Engineer: The target is a thiol-disulfide isomerase/thioredoxin from Halobacteria: MNGAFEKPHRLDTGDELDDLVADHDVVLVDFYTKGCTLCQSIEPVVGNVARATDATVAMLNPQTDLDLVEEYDIQSVPTLLLFEGGEPVARMASGFEGTESVVVFVTENSSAERR

The starting nanobody, numbered sequentially along its chain, is: EVQLVESGGGVVQPGGSLRLSCAASGFPVGDNVMYWYRQAAGIERELIASIDPEGITYYVDSVKGRFTISRDNSENTMYLQMNSLRAEDTGLYYCAKLQLIPIGPGPESFRVRIVWGQGTLVTVSS

Backbone model:
Amino acid sequence: MNGAFEKPHRLDTGDELDDLVADHDVVLVDFYTKGCTLCQSIEPVVGNVARATDATVAMLNPQTDLDLVEEYDIQSVPTLLLFEGGEPVARMASGFEGTESVVVFVTENSSAERR
Amino acid sequence: EVQLVESGGGVVQPGGSLRLSCAASGFPVGDNVMYWYRQAAGIERELIASIDPEGITYYVDSVKGRFTISRDNSENTMYLQMNSLRAEDTGLYYCAKLQLIPIGPGPESFRVRIVWGQGTLVTVSS
């Protein structure tokens, strides 16, 4: 039975991101902006990933903390950045991706598993 | 072309006031989240204030109650009113925004970059 899972966390700052990646083994972060149509299309996908894997999923608009753009070298939106053990381990910035593609990205690049 | 130009910096005594301006071109300030950052010598730039399209403001604790961010959409200019200035407010002040640049001919994703002005120097000294 799929029990409780965390809905994607909505983060506003780099400090919140630091706390989240410190508190959870595997974190997938969706970097997006308002006014980005593809970002809106991916939002349900990352929600599905939160249900389909044991990874923690977050969404972060770097417009609320521009230092994140430089810190993580975010060059495009949407960008999915995968953390394990508090460190970035992989990124996906190839445009629209479906749920299965992102689940495979998460499970192949980290210790997270499908639910 | 998206550009930001700061002005209004200068030398002021502790307790004094300055008003900084950020003149924008290539985009409407009222439709964008706009930021003020400052950089003291030898330190990374720090966010000090922001204002979003709905007029919601943010301030770092060290300036809260002393600084006021505002904008005039008809002049496409953002302002920072700085009161009760202290020595630790000395630094180079930048306005900034995130720019989205379409990748390729489709609207599928955007390259992002931070647009900075050249900065305006504020020196608080007795």
């Amino acid at each position: 039975m799929n029990g409780a899972f965390e809905k994607p966390h909505r983060l506003d700052t780099g400090d919140e991101l630091d706390d989240l990646v410190a508190d959870h083994d595997v974190v997938l972060v969706d970097f997006y902006t308002k006014g980005c149509t593809l970002c809106q299309s991916i939002e349900p996908v990352v929600g599905n990933v939160a249900r389909a894997t044991d990874a923690t999923v977050a969404m972060l608009n770097p417009q609320t903390d521009l230092d994140l753009v430089e810190e993580y070298d975010i060059q495009s939106v949407p960008t999915l950045l995968l953390f394990e053990g508090g460190e970035p381990v992989a990124r996906m910035a190839s445009g629209f991706e479906g749920t299965e593609s992102v689940v495979v990205f998460v499970t192949e690049n980290s210790s997270a598993e499908r639910r | 072309e998206v550009q930001l130009v700061e002005s209004g910096g200068g030398v002021v005594q502790p307790g004094g006031s300055l008003r900084l301006s950020c003149a924008a071109s290539g985009f409407p300030v009222g439709d964008n989240v706009m930021y003020w950052y400052r950089q003291a010598a030898g330190i990374e730039r720090e966010l000090i204030a922001s204002i979003d399209p709905e007029g919601i403001t943010y301030y770092v604790d060290s300036v809260k109650g002393r600084f006021t961010i505002s904008r005039d959409n008809s002049e496409n200019t953002m302002y920072l009113q700085m009161n009760s200035l202290r020595a630790e407010d000395t630094g180079l002040y930048y306005c900034a925004k995130l720019q989205l640049i379409p990748i390729g001919p489709g609207p599928e994703s955007f390259r992002v970059r931070i647009v900075w002005g050249q900065g305006t120097l504020v020196t608080v000294s007795s």

Analyst: Every structure and every effect on binding here is a computed prediction, not a measurement.

Engineer: The binder's V112, in CDR3, rests against target residues I74, Q75, S76 and V77, with a backbone hydrogen bond to Q75. What does V112G do?

Analyst: It is predicted to impair binding, so the starting design remains the reference. No reliable bound structure emerges. Glycine can still make backbone hydrogen bonds, so lost side-chain packing or added flexibility is the likely cause.

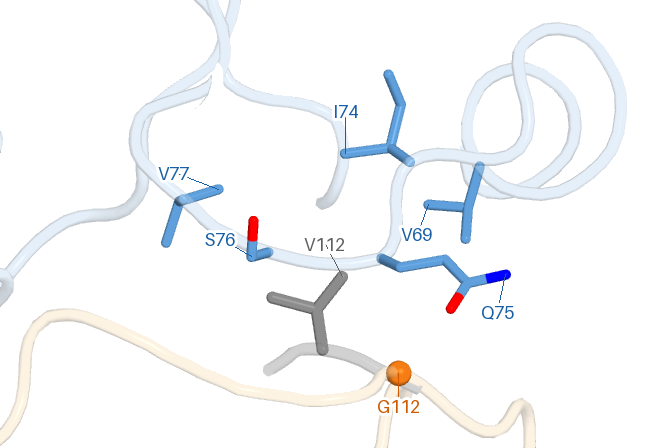
V112G beside target V69 and I74 to V77, with the old side chain gray, the new residue orange and the target's residues blue. In every panel, a dashed line is a polar contact in that particular model; the text follows the consensus of the predictions, so the two can differ.

Engineer: F110, also in CDR3, touches the target's C36 and V77 and pairs backbones with V77. What about F110L?

Analyst: The predicted effect is positive, and this design becomes the reference. Leucine keeps those contacts, while the binder's V112 trades target I74 for V69. A smaller aliphatic group may fit here more easily than a rigid ring.

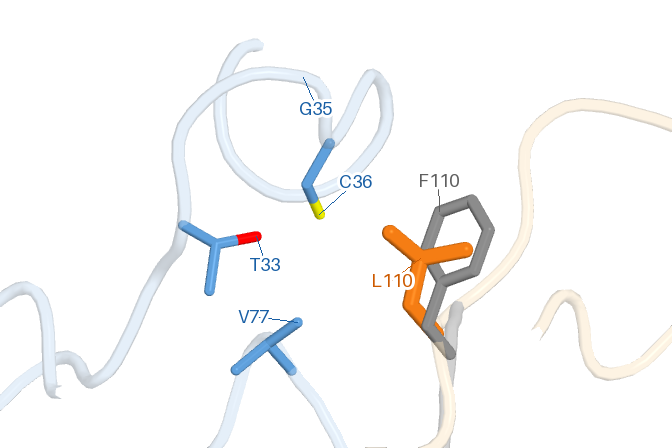
F110L near target T33, G35, C36 and V77.

Engineer: I114 in CDR3 lies against target L66, V69 and E70. How does I114V fare?

Analyst: It is predicted to be neutral, so isoleucine stays. Valine keeps L66 and V69 but no longer reaches E70. The binder's W116 now touches E70 and its Y37 hydrogen-bonds to the L66 backbone, which may compensate.

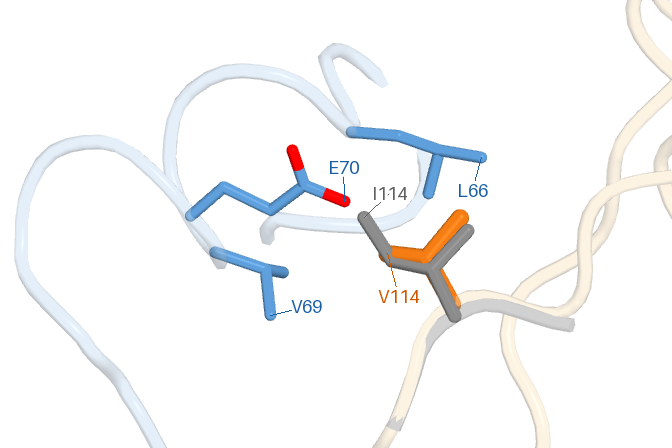
I114V with target L66, V69 and E70.

Engineer: S109 in CDR3 only grazes target L38, V77, P78 and G95. And S109G?

Analyst: That mutation is expected to help, and it joins F110L in the reference. Glycine remains in light contact with L38, V77 and P78. Nothing new forms, so the contacts do not explain the gain.

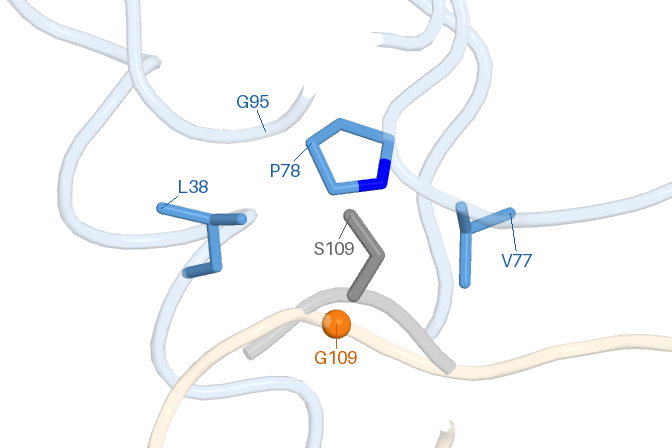
S109G beside target L38, V77, P78 and G95.

Engineer: R111 in CDR3 brushes the target's Q75 and S76. What happens with R111S?

Analyst: Predicted binding is essentially unchanged, and the reference keeps arginine. Serine has the same faint contacts, suggesting that the long, charged side chain contributes little.

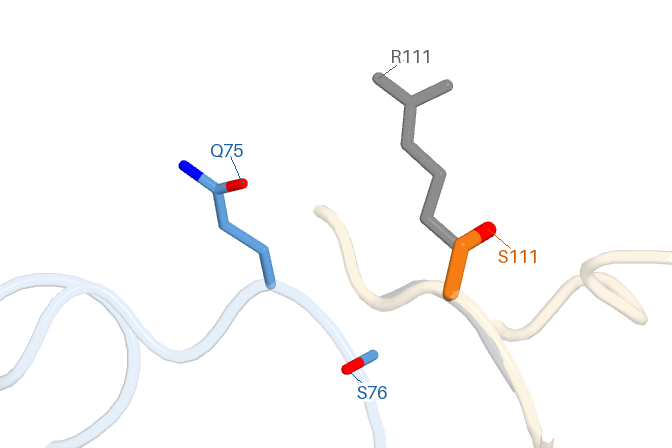
R111S next to target Q75 and S76.

Engineer: In CDR1, the binder's V33 scarcely reaches target Q63. What does V33I do?

Analyst: It is predicted to improve binding greatly and is carried into the reference. Isoleucine now packs against Q63. In the binder's framework, Y37 gains a hydrogen bond to target D65, L47 settles against D65, and R45 forms a salt bridge with target E70. The extra carbon may fill a gap and seat this whole face better.

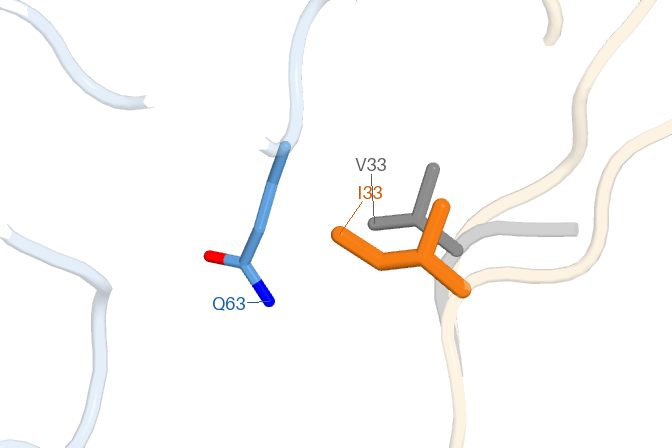
V33I beside target Q63.

Engineer: E108 in CDR3 skims target L38 and G95. How about E108I?

Analyst: The predicted effect is neutral, so glutamate stays. Isoleucine only brushes L38, while the binder's Y37 picks up contact with target L66. Position 108 probably buries too little surface to reward a hydrophobic group.

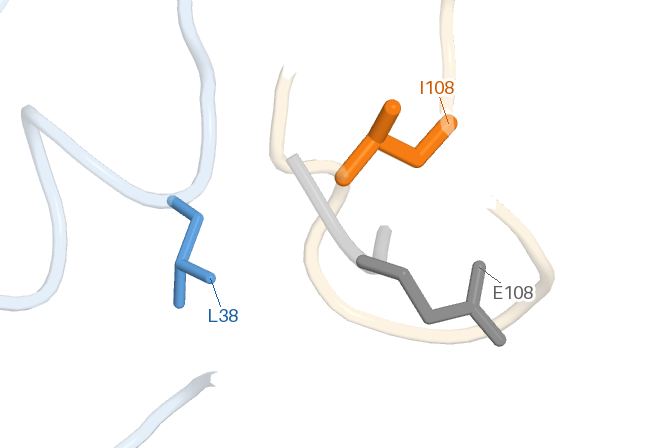
E108I near target L38, with the old binder laid onto the new pose.

Engineer: L98 in CDR3 leans on the target's L66. What follows from L98T?

Analyst: It is expected to hurt and is not kept. Threonine still touches L66 and adds a hydrogen bond to target Q63. That bond may not repay the loss of leucine's larger nonpolar surface and particular shape.

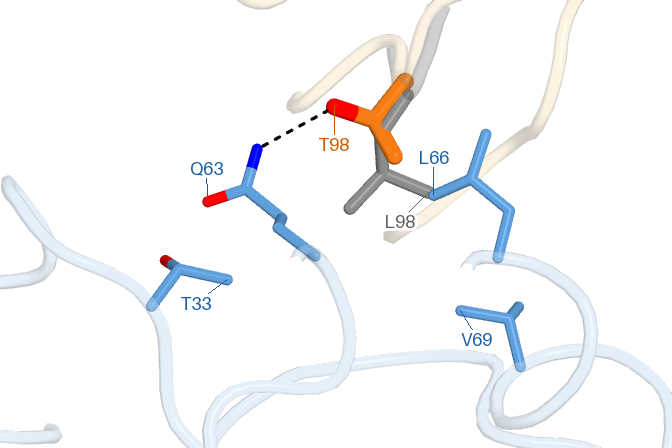
L98T among target T33, Q63, L66 and V69.

Engineer: The binder's L110 contacts target C36 and V77 and pairs with the V77 backbone. What if L110F restores phenylalanine?

Analyst: The reversal is predicted to be strongly deleterious, so leucine stays. The local contacts survive, but framework residues Y37, L47 and R45 lose their interactions with target D65 and E70. The ring may shift the binder enough to disturb a distant part of the interface.

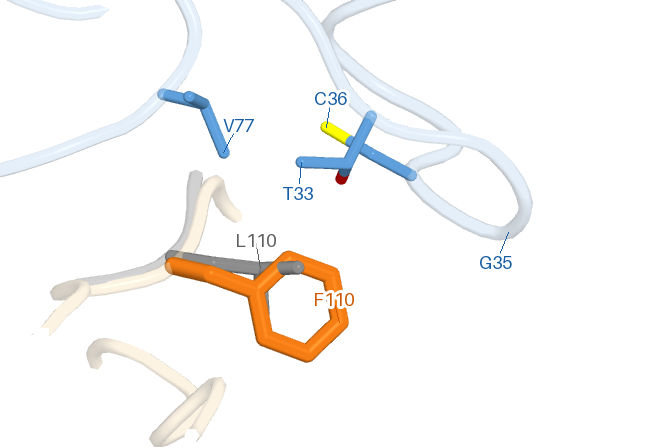
L110F near target T33, G35, C36 and V77.

Engineer: The binder's I33 sits against target Q63. What about I33H?

Analyst: The predicted effect is strongly negative, and the reference stands. Histidine touches target Q63 and T64 and hydrogen-bonds to the Q63 backbone. However, the binder's Y35 loses its packing with Q63, and its Y37 swaps hydrogen bonds to target D65 and L66 for one to D67. The polar ring seems to gain contacts at its neighbours' expense.

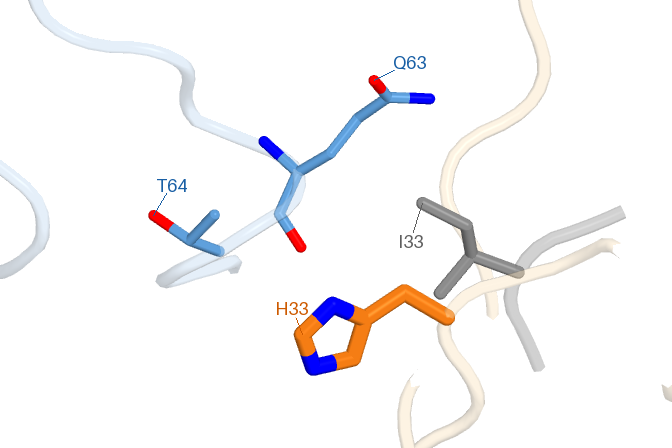
I33H with target Q63 and T64.

Engineer: The binder's G109 lightly touches target L38, V77 and P78. How does G109R do?

Analyst: It is expected to neither help nor hurt, so glycine remains. Arginine reaches the backbone of target A93 with a hydrogen bond. Since so large a residue is tolerated, glycine's earlier advantage over serine is unlikely to be simply a matter of room.

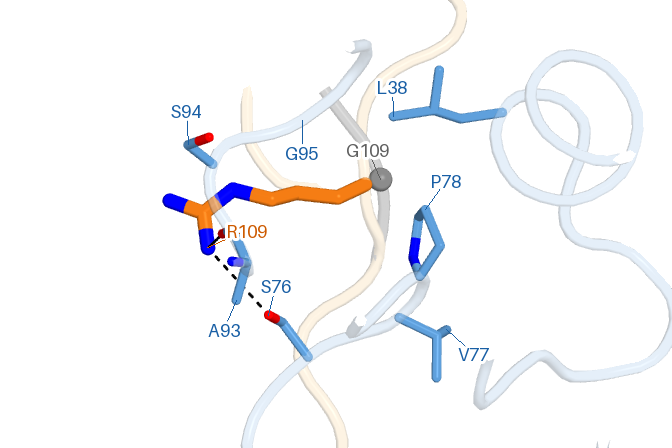
G109R amid target L38, S76 to P78 and A93 to G95.

Engineer: Back at the binder's L98, which contacts target L66, what does L98P do?

Analyst: It is predicted to impair binding severely and is dropped. The complex cannot be modelled with confidence. Proline restricts the backbone and lacks an amide hydrogen, so it may distort the base of CDR3.

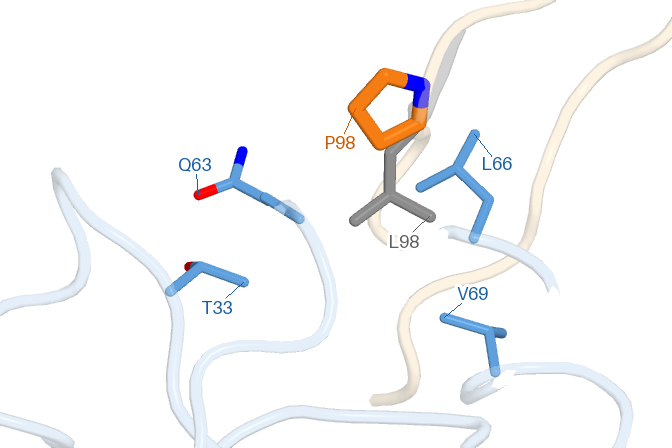
L98P near target T33, Q63, L66 and V69, with the variant laid onto the earlier design's pose.

Engineer: The binder's R111 makes only glancing contact with target Q75 and S76. What about reversing its charge with R111E?

Analyst: That is predicted to be neutral, leaving the reference as it is. Glutamate grazes the same residues. With positive, negative and uncharged side chains faring alike, charge seems unimportant here.

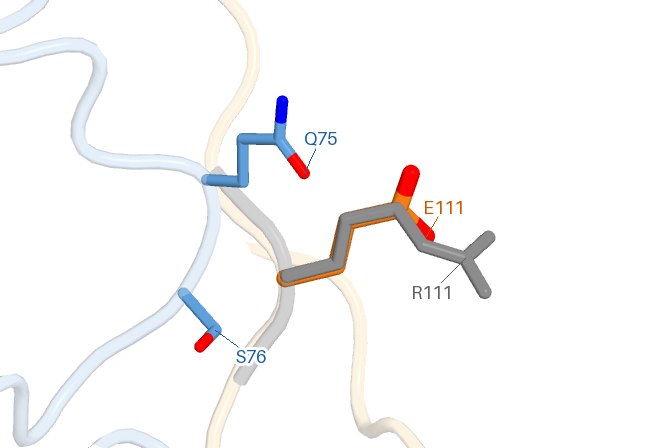
R111E next to target Q75 and S76.

Engineer: And E108L, where the binder's glutamate just reaches target L38 and G95?

Analyst: No real change in binding is predicted, and the mutation is not adopted. Leucine stays at the fringe of both residues. Like isoleucine, it apparently finds little to pack against.

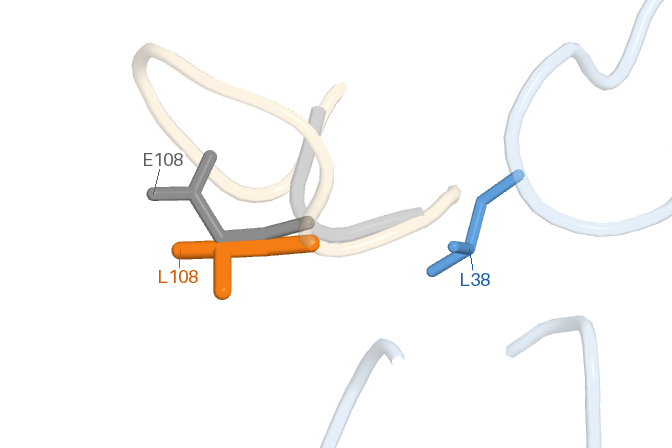
E108L beside target L38.

Engineer: L100 in CDR3 rests on the target's T33. What comes of L100E?

Analyst: The predicted effect is negligible, so leucine is retained. Glutamate still packs against T33 and adds a hydrogen bond to it, while the binder's L98 gains contact with target Q63 and V69. The cost of partly stripping water from a charge may cancel those gains.

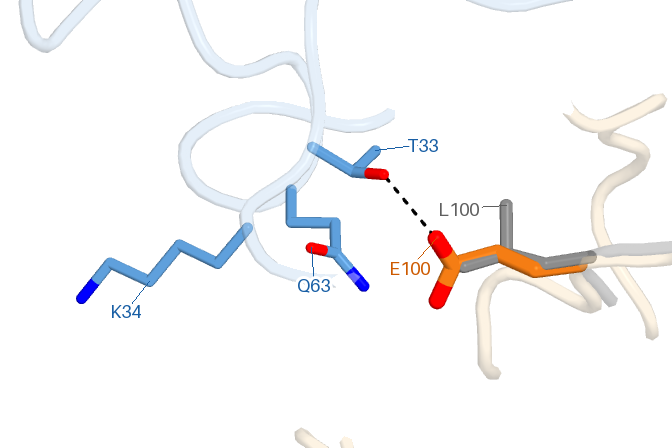
L100E with target T33, K34 and Q63.

Engineer: L98I replaces the binder's leucine against target L66 with its isomer. How does that design fare?

Analyst: It is expected to hurt badly, and leucine stays. Isoleucine touches target Q63 and L66, but the binder's Y35 stops packing against Q63, and its Y37 exchanges hydrogen bonds to target D65 and L66 for one to D67, as with I33H. Isoleucine and threonine both branch next to the backbone, a shape that may fit poorly here.

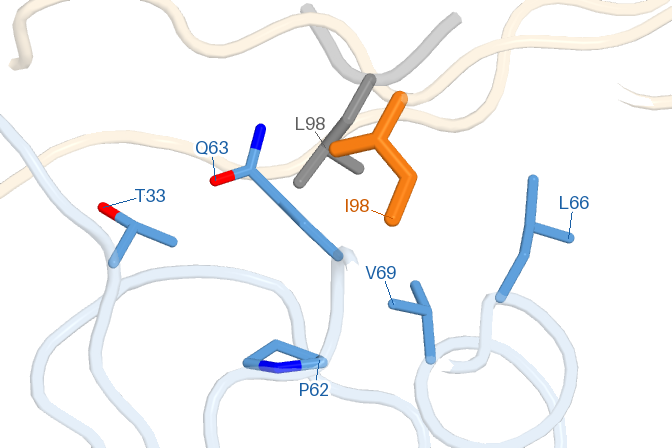
L98I among target T33, P62, Q63, L66 and V69.

Engineer: The binder's V112 lies along target I74 to V77 and pairs backbones with Q75. What does V112Q do?

Analyst: It is predicted to be highly deleterious and is not carried forward. There is no dependable pose to read contacts from. Together with the glycine result, this suggests the site needs a compact nonpolar side chain.

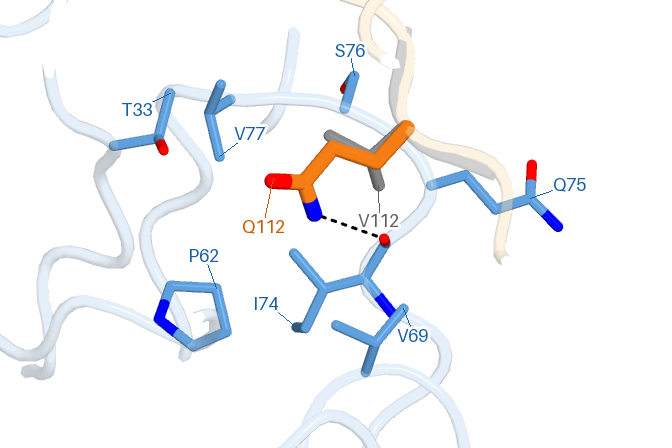
V112Q near target T33, P62, V69 and I74 to V77.

Engineer: Which design is best overall?

Analyst: The one combining V33I, S109G and F110L, which has a confidently modelled interface and is predicted to bind far better than the start: EVQLVESGGGVVQPGGSLRLSCAASGFPVGDNIMYWYRQAAGIERELIASIDPEGITYYVDSVKGRFTISRDNSENTMYLQMNSLRAEDTGLYYCAKLQLIPIGPGPEGLRVRIVWGQGTLVTVSS

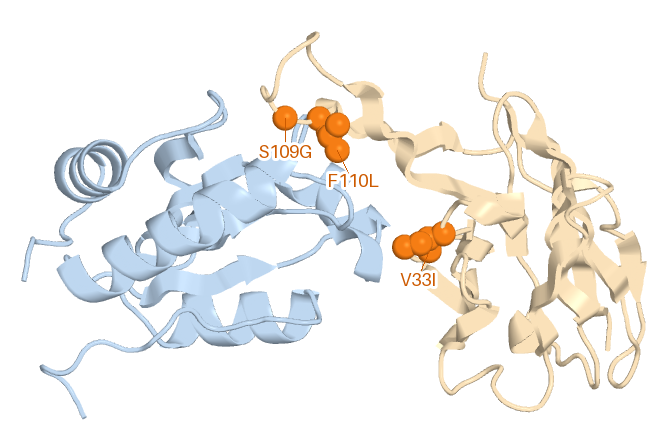
The final complex, with the target pale blue, the binder pale orange and the side chains that differ from the start as orange spheres.

Engineer: What does this target want from a binder?

Analyst: The predictions favor well-fitted aliphatic side chains on the binder: isoleucine at 33 against target Q63, leucine at 98 against L66, leucine at 110 against C36 and V77, and valine at 112 along I74 to V77. The last two also pair backbones with the target. At 114, isoleucine or valine can cover target L66 and V69.

Around these, the favored pose has the binder's Y35 and Y37 hydrogen-bonding to target Q63, D65 and L66, its L47 against D65, and its R45 and W116 engaging E70, though none of these is tested by mutation. Binder positions 100, 108 and 111 tolerate the substitutions tried, and 109 does well with glycine or arginine.

The predictions disfavor histidine at 33, phenylalanine at 110, threonine, isoleucine or proline at 98, and glycine or glutamine at 112. They reward preserving the fit of the whole interface more than adding a local hydrogen bond.